# Supplementary Note: Side-chain swaps in a helical minibinder against a *Ferruginibacter* response regulator

A proline in a target loop, flanked by a lysine and a phenylalanine, gives this binding site its most distinctive feature: a rigid, nonpolar patch beside charged neighbors. The target is a response regulator transcription factor from *Ferruginibacter*, and the sequence shown may be one domain of it. The binder is an 86-residue helical minibinder. Structures and binding outcomes alike were computed by a structure prediction model; none was measured.

Target sequence: MAKILIVEDTEDILEMLDFIIQRHGHQSSVACCRAELLANLSIITPDLILMDVMLKNEDGRKLCKEVKETNPNIKVILLSASFEKLKTYRENKADDFIEKPFDINTLLAKINKHLS

Starting design: MRRRLSKKGEIPSSIIYLLESVKKRIEKAGEKSEEKSKEVYEVLVELYKARDSSEKGVKVVEKYRDLFSEETAEILIELIKRYFGK

Structure prediction before any mutation:
Amino acid sequence: MAKILIVEDTEDILEMLDFIIQRHGHQSSVACCRAELLANLSIITPDLILMDVMLKNEDGRKLCKEVKETNPNIKVILLSASFEKLKTYRENKADDFIEKPFDINTLLAKINKHLS
Amino acid sequence: MRRRLSKKGEIPSSIIYLLESVKKRIEKAGEKSEEKSKEVYEVLVELYKARDSSEKGVKVVEKYRDLFSEETAEILIELIKRYFGK
Repeated sequence: MAKILIVEDTEDILEMLDFIIQRHGHQSSVACCRAELLANLSIITPDLILMDVMLKNEDGRKLCKEVKETNPNIKVILLSASFEKLKTYRENKADDFIEKPFDINTLLAKINKHLS
Repeated sequence: MRRRLSKKGEIPSSIIYLLESVKKRIEKAGEKSEEKSKEVYEVLVELYKARDSSEKGVKVVEKYRDLFSEETAEILIELIKRYFGK
């Protein structure tokens, strides 16, 4: 049972991720941009963030670095369709990555790996 | 409230996303992947025809159940119940 924040700007994908997370017994919060991410962090401290690299006007890798600077214990998993953007995930301080499109069981396994 | 991102064909992008993930897993498996990828395409076509009825959509997922992991099938069914017609 964990608090998971989902950062994704495609509404249908965000709703799917939200549903998956809640179905598996976690609390979820959602953000579609940097402003909403920061607003969520001002009122909750999530255990884990699912962070899309490609947001409308923002780079989730830079947001990951920003989050980790002030919240080093929050786990961040980066999501991207581009492996090139994921293979340096440690340089962005992320704890893991998932290549899109992702298998649901892989998503859940990586979430559980980092919530222990 | 945000409007949903609409794509041509009226199938929610989340369902298309899951079918693409299934197709990519099949392609990585190698042998007979063209036949199984063809079945993924058939699911999309049948879901499009069934989009006016959640019951019909669920039956499509059940017809092709062996293409999906249990979790993927369950999520597809819930998305269909949420977004297809009654």

The proline is target Pro101, between Lys100 and Phe102. Nearby lie the acidic target residues Glu11, Asp12 and Glu15, and a helical surface carrying Met16, Phe19, Ile20 and Arg23. Two binder helices covered the site in the starting design. Helix 1 faced Asp12, Met16 and the Pro101 loop, while helix 4 faced Phe19, Arg23 and target Ile104. Each mutant below was compared with the working design, meaning the best design so far, which at first was the starting design.

## Ser13→Lys with Tyr83→Phe

Binder Ser13, on helix 1, made two hydrogen bonds to target Asp12, one through its backbone and one through its side chain. Binder Tyr83, on helix 4, hydrogen-bonded to target Glu15. This mutant changed both residues.

Predicted binding was level with that of the working design, which stayed as it was. Lys13 kept only the backbone hydrogen bond to Asp12, and Phe83 rested against Glu15 without a hydrogen bond. The positive charge brought near Asp12 may have offset the lost polar contacts, though the pair cannot show what either swap did alone.

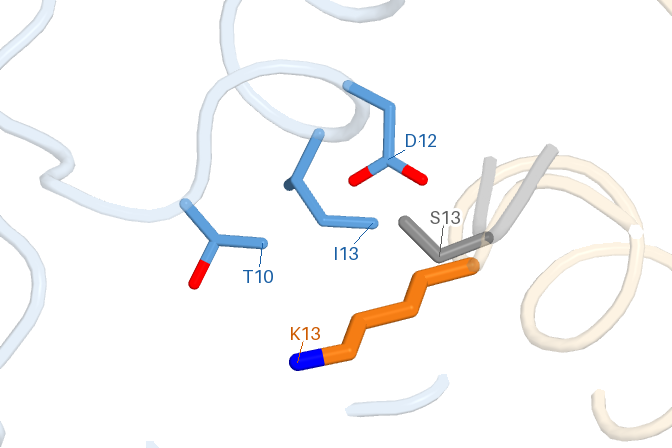
Close-up of the Ser13→Lys swap near target Thr10, Asp12 and Ile13, with the old side chain in gray, the new one in orange and the target's residues in blue. Dashes in these pictures mark polar contacts in a single prediction; a bond that most other predictions lack is treated as absent in the text.

## Glu20→Asp

Binder Glu20 lay on helix 1, with its side chain against target Pro101. The swap to aspartate kept the negative charge but shortened the side chain.

The calculation separated the two designs by no meaningful margin, and Glu20 was retained. Asp20 all but lost its contact with Pro101, as its shorter reach would suggest. That contact therefore probably contributed little.

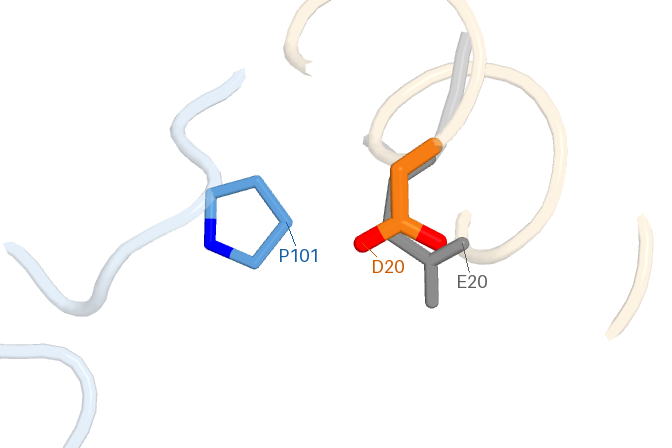
Close-up of the Glu20→Asp swap near target Pro101.

## Ser21→Thr with Ile75→Ala

Binder Ser21, on helix 1, touched target Pro101. Binder Ile75, on helix 4, filled a nonpolar area formed by target Phe19, Ile20 and Ile104. The mutant carried a slightly larger residue at the first position and a much smaller one at the second.

It was expected to be a weaker binder, and neither swap was carried forward. The model did not settle on a reliable placement, so no new contacts can be described. Alanine offers less nonpolar surface than isoleucine, which may have hurt, but the threonine could also have contributed.

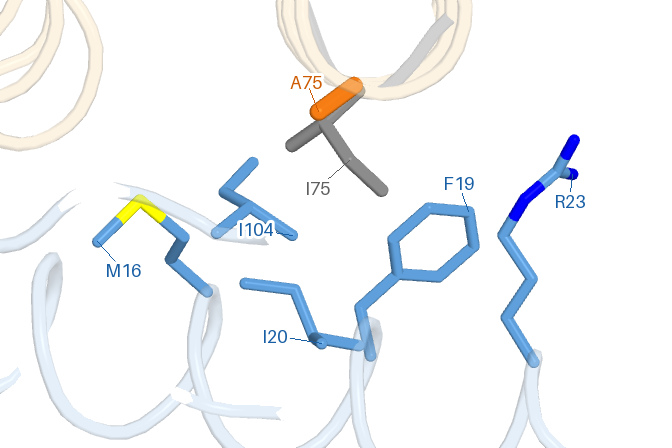
Close-up of the Ile75→Ala swap, with the variant laid onto the earlier design's pose, near target Met16, Phe19, Ile20, Arg23 and Ile104.

## Ile75→Val

Here binder Ile75 was changed alone, from the same starting contacts with target Phe19, Ile20 and Ile104. Valine is also branched and nonpolar, but one carbon smaller.

This swap was favored by the calculation, and Val75 entered the working design. The new side chain kept all three contacts. A slightly smaller nonpolar group may simply fit this surface better, although the contact pattern itself does not explain the gain.

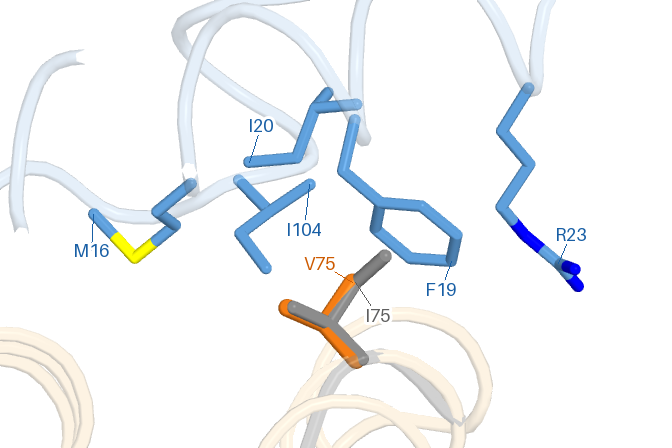
Close-up of the Ile75→Val swap near target Met16, Phe19, Ile20, Arg23 and Ile104.

## Ser14→Arg

Binder Ser14 sat on helix 1 against target Asp12 and Met16. The swap replaced this small side chain with a long, positively charged one.

Predicted binding was far weaker, and Ser14 was kept. No dependable placement emerged for the mutant, so its contacts remain unknown. Arginine's charge might have been expected to suit Asp12, so its size is the likelier problem.

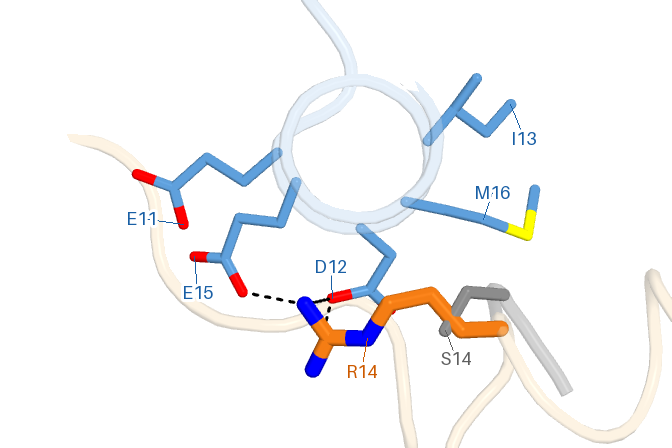
Close-up of the Ser14→Arg swap near target Glu11, Asp12, Ile13, Glu15 and Met16.

## Ser14→Val

The same serine, with the same neighbors in target Asp12 and Met16, was next replaced by valine, which is nonpolar and much smaller than arginine but still bulkier than serine.

The mutant scored below the working design in the calculation, and Ser14 again remained. As with arginine, the model gave no trustworthy pose. The two results together suggest limited room at this position, and valine's lack of polarity beside Asp12 may also have counted against it.

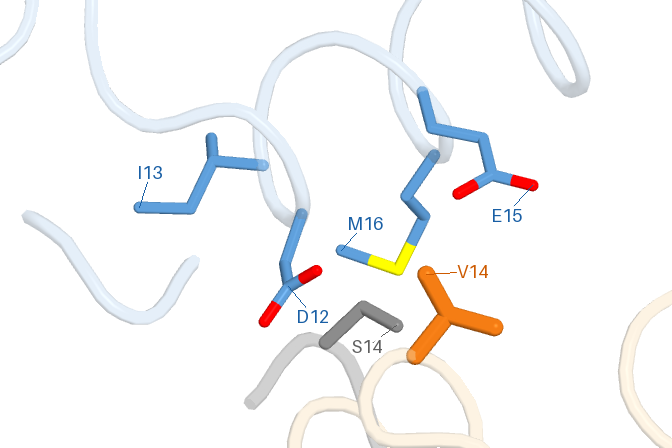
Close-up of the Ser14→Val swap near target Asp12, Ile13, Glu15 and Met16.

## Ser13→Lys with Ser69→Asp

The lysine swap at position 13 returned with a different partner, while Tyr83 stayed in place. Binder Ser13 again began with backbone and side-chain hydrogen bonds to target Asp12. Binder Ser69, in the loop before helix 4, came only marginally near target Asn105.

This pair was predicted to bind more strongly, so Lys13 and Asp69 joined Val75 in the working design. Lys13 retained the backbone hydrogen bond to Asp12, and Asp69 gained a hydrogen bond to Asn105. Elsewhere, Val75 now touched target Met16 and Tyr83 touched Asp12. The new polar contact with Asn105 plausibly helped, despite the like charge of nearby target Asp103, but the two swaps were not separated.

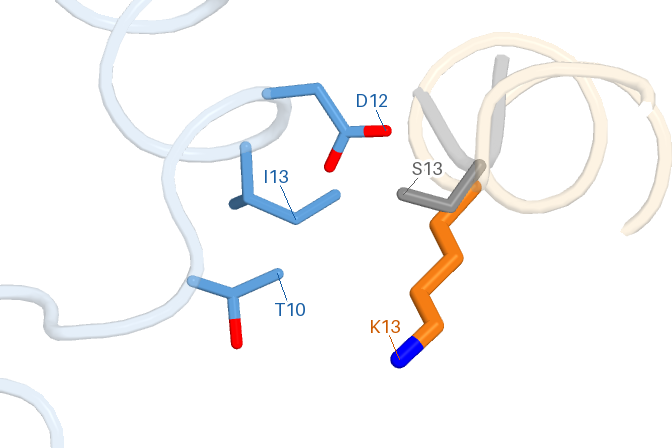
Close-up of the Ser13→Lys swap near target Thr10, Asp12 and Ile13.

## Glu74→Asp

Binder Glu74, on helix 4, formed a salt bridge with target Arg23 and lay against it. Aspartate offered the same charge on a shorter side chain.

The outcome was a virtual tie, and Glu74 stayed. Asp74 preserved both the salt bridge and the packing, while the contacts of Val75 with Met16 and Tyr83 with Asp12 disappeared. Keeping the negative charge opposite Arg23 probably accounts for the tolerance.

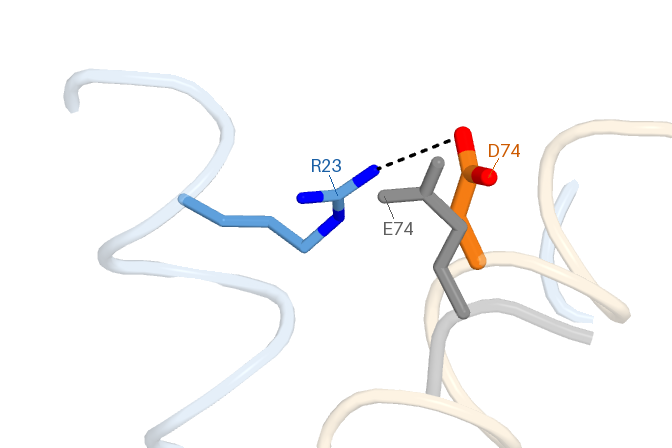
Close-up of the Glu74→Asp swap near target Arg23.

## Tyr17→Phe with Glu20→Gln

Binder Tyr17 was a broad contact on helix 1, touching target Ile13, Met16, Lys100, Pro101 and Phe102. One turn along, binder Glu20 touched Pro101. The first swap removed a hydroxyl; the second removed a negative charge while keeping nearly the same size.

The mutant scored above the working design in the calculation, and both swaps were adopted. Phe17 kept every contact of the tyrosine, and Gln20 still met Pro101. Lys13 now packed against Asp12, Ser21 reached Phe102, and Lys24 hydrogen-bonded to the backbone of Pro101; the Val75–Met16 and Tyr83–Asp12 contacts were absent. A less polar aromatic ring may suit this largely nonpolar patch, but the gain belongs to the pair.

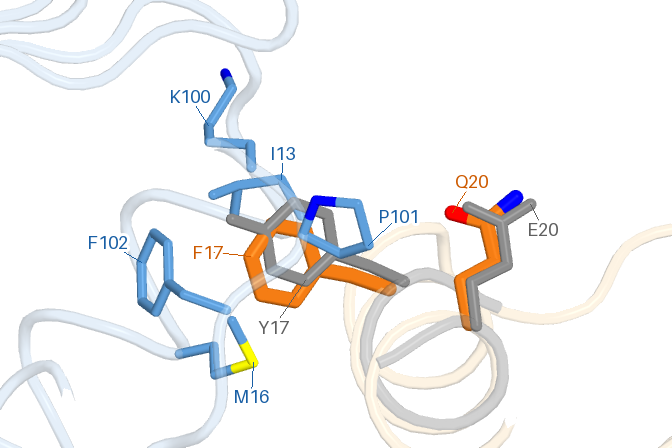
Close-up of the Tyr17→Phe and Glu20→Gln swaps near target Ile13, Met16, Lys100, Pro101 and Phe102.

## Val75→Ser with Glu78→Val

Both positions lay on helix 4. Binder Val75 covered target Phe19, Ile20 and Ile104, and binder Glu78 rested on Phe19. The mutant placed a polar residue at the first position and a nonpolar one at the second.

The pair was strongly disfavored by the calculation and was not carried forward. Ser75 kept Phe19 and gained a hydrogen bond to target Arg23, but lost Ile20 and Ile104; Val78 still touched Phe19. Glu74 also lost its salt bridge with Arg23, and Ser21 and Lys24 lost contacts in the Pro101 loop. Putting a small polar group against a nonpolar surface is a probable cause, with the share due to Val78 unresolved.

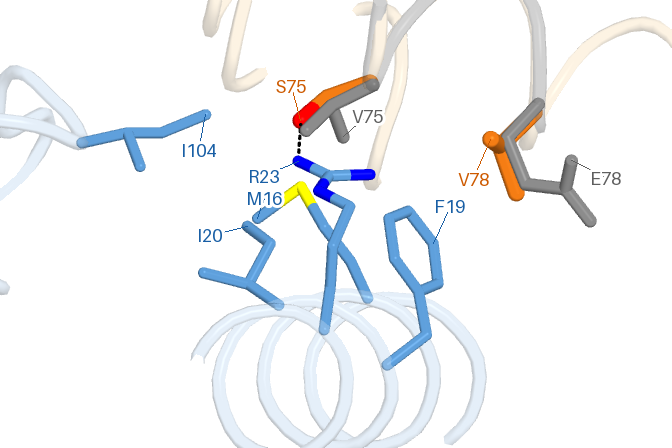
Close-up of the Val75→Ser and Glu78→Val swaps near target Met16, Phe19, Ile20, Arg23 and Ile104.

## Leu44→His

Binder Leu44 was on helix 2, away from the interface, with no steady contact to the target. Histidine replaced a nonpolar side chain with a polar, aromatic one.

Predicted binding was stronger, and His44 became part of the working design. It made no steady target contact either, so the interface offers no explanation for the improvement.

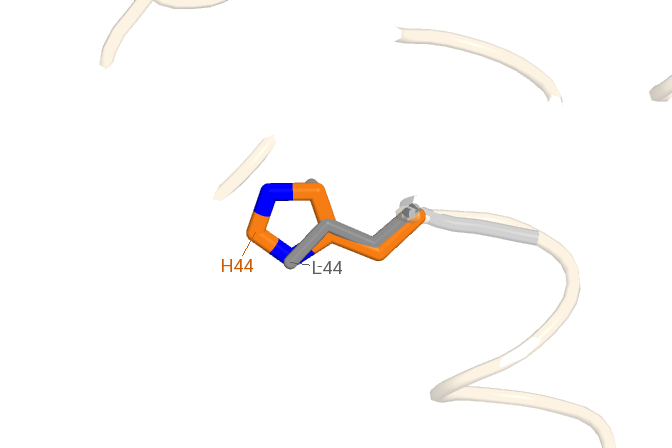
Close-up of the Leu44→His swap, with no target residue close enough to be drawn.

## Arg25→Lys

Binder Arg25, on helix 1, held a salt bridge with target Asp103. The swap exchanged one positively charged side chain for another.

The calculation rated the two designs about equal, and Arg25 remained. Lys25 formed the same salt bridge, and Lys13 additionally touched target Thr10. Positive charge appears to be what matters opposite Asp103, more than the particular side chain carrying it.

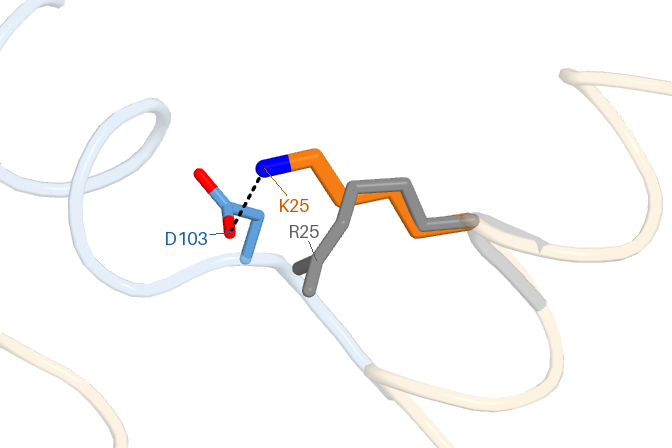
Close-up of the Arg25→Lys swap near target Asp103.

## Phe17→Tyr with Glu78→Ala

This mutant restored the tyrosine at position 17, where Phe17 had been touching target Ile13, Met16, Lys100, Pro101 and Phe102. It also shortened binder Glu78, which lay against target Phe19.

It was expected to be a much weaker binder, and the working design was unchanged. Tyr17 touched only Ile13 and Lys100, while Ala78 still met Phe19. Lys24 lost both its contacts with Pro101, although new polar contacts appeared elsewhere, including a salt bridge from binder Arg82 to target Glu15. The added hydroxyl may sit poorly in the nonpolar patch, but the alanine prevents a firm assignment.

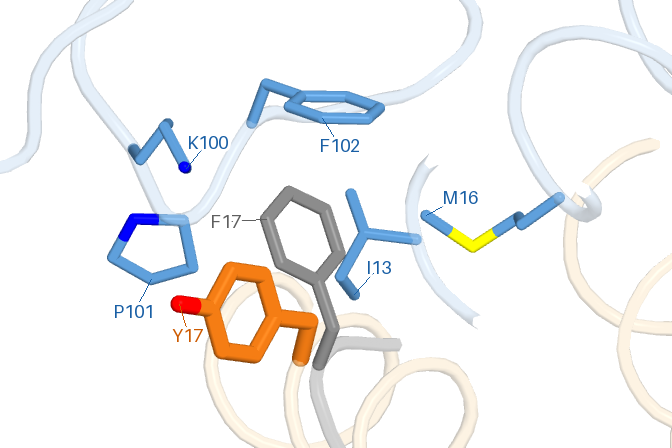
Close-up of the Phe17→Tyr swap near target Ile13, Met16, Lys100, Pro101 and Phe102.

## Arg82→Gly

Binder Arg82, near the end of helix 4, lay against target Phe19. Glycine removed the side chain entirely.

Predicted binding was essentially unchanged, and Arg82 was kept. Gly82 had no steady contact with the target. The arginine's packing on Phe19 therefore seems to add little.

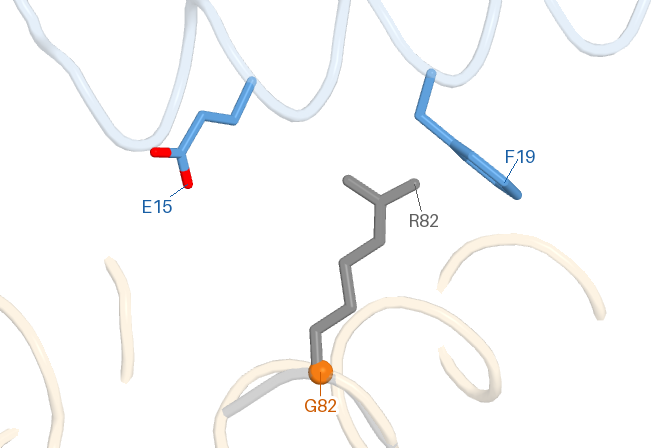
Close-up of the Arg82→Gly swap near target Glu15 and Phe19.

## Ser21→Arg with Glu71→Arg

Binder Ser21 touched target Pro101 and Phe102 from helix 1. On helix 4, binder Glu71 formed a salt bridge with target Arg23, hydrogen-bonded to target His24 and packed on His24 and Ile104. Both became arginine.

The calculation placed this mutant far below the working design, and neither swap was retained. Its pose was too uncertain to read contacts from. Reversing the charge at position 71 would set like charges near each other at Arg23, a likely penalty, though the bulky Arg21 may share the blame.

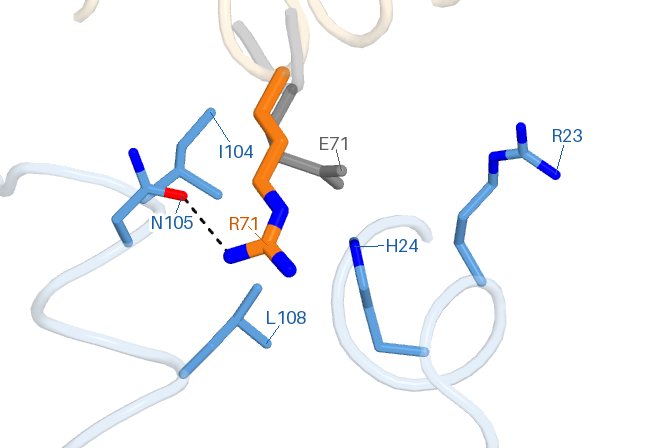
Close-up of the Glu71→Arg swap near target Arg23, His24, Ile104, Asn105 and Leu108.

## Lys24→Pro

Binder Lys24, on helix 1, made a salt bridge with target Glu99, hydrogen-bonded to the backbone of target Pro101 and packed against that proline. The swap introduced a proline in its place.

The mutant was predicted to bind less well, and Lys24 stayed. Pro24 had no steady target contact, and Ser21 lost its touch on Pro101. Proline cannot supply the positive charge that paired with Glu99, which probably contributed.

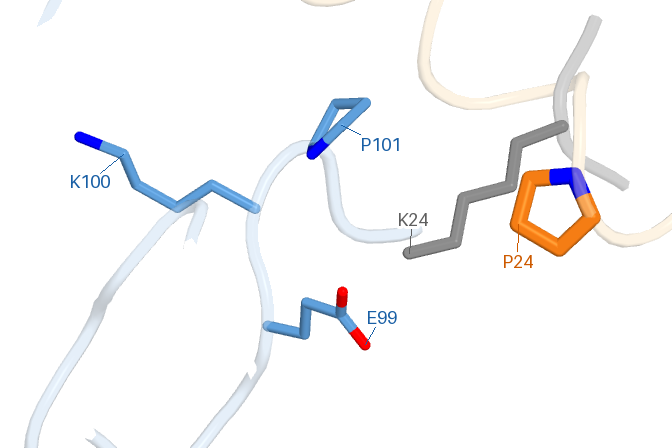
Close-up of the Lys24→Pro swap near target Glu99, Lys100 and Pro101.

## The resulting design

The best design overall combined Ser13→Lys, Tyr17→Phe, Glu20→Gln, Leu44→His, Ser69→Asp and Ile75→Val. Its predicted binding was far stronger than that of the starting design, and the model was confident in its interface.

Final design: MRRRLSKKGEIPKSIIFLLQSVKKRIEKAGEKSEEKSKEVYEVHVELYKARDSSEKGVKVVEKYRDLFDEETAEVLIELIKRYFGK

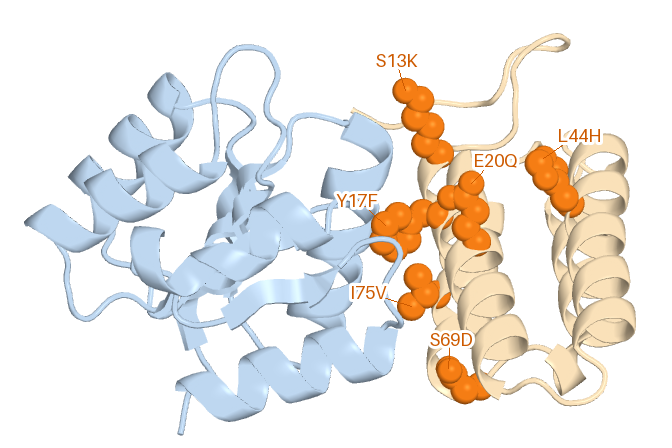
The whole final complex, with the target in pale blue, the binder in pale orange and the side chains that differ from the start as orange spheres.

## What this target wants from a binder

The predictions favored a nonpolar core with charges matched around it. On helix 1, position 17 carried the contact with Met16 and the Pro101 loop, and phenylalanine looked preferable to tyrosine, although both comparisons included a second swap. Position 14 called for a small side chain: arginine and valine, each tested alone, lowered predicted binding. Position 21 also held a small serine, but its replacements were tested only in pairs.

On helix 4, position 75 favored a branched, nonpolar residue against Phe19, Ile20 and Ile104. Valine alone improved on isoleucine, whereas alanine and serine appeared in weaker pairs.

Charge complementarity framed this core. Lysine at position 24 suited Glu99 and the Pro101 backbone, and either arginine or lysine served opposite Asp103 at position 25. Glutamate or aspartate worked at position 74 facing Arg23, and glutamate at position 71 probably matters for the same reason. Lysine at 13 and aspartate at 69 were favored together, so their separate value is open.

Some positions were forgiving: Glu20 could be shortened and Arg82 removed with little predicted effect. The need for Glu78 is unresolved, and the benefit of His44 unexplained. The predictions advise against bulk at position 14, polarity at position 75, and proline at position 24.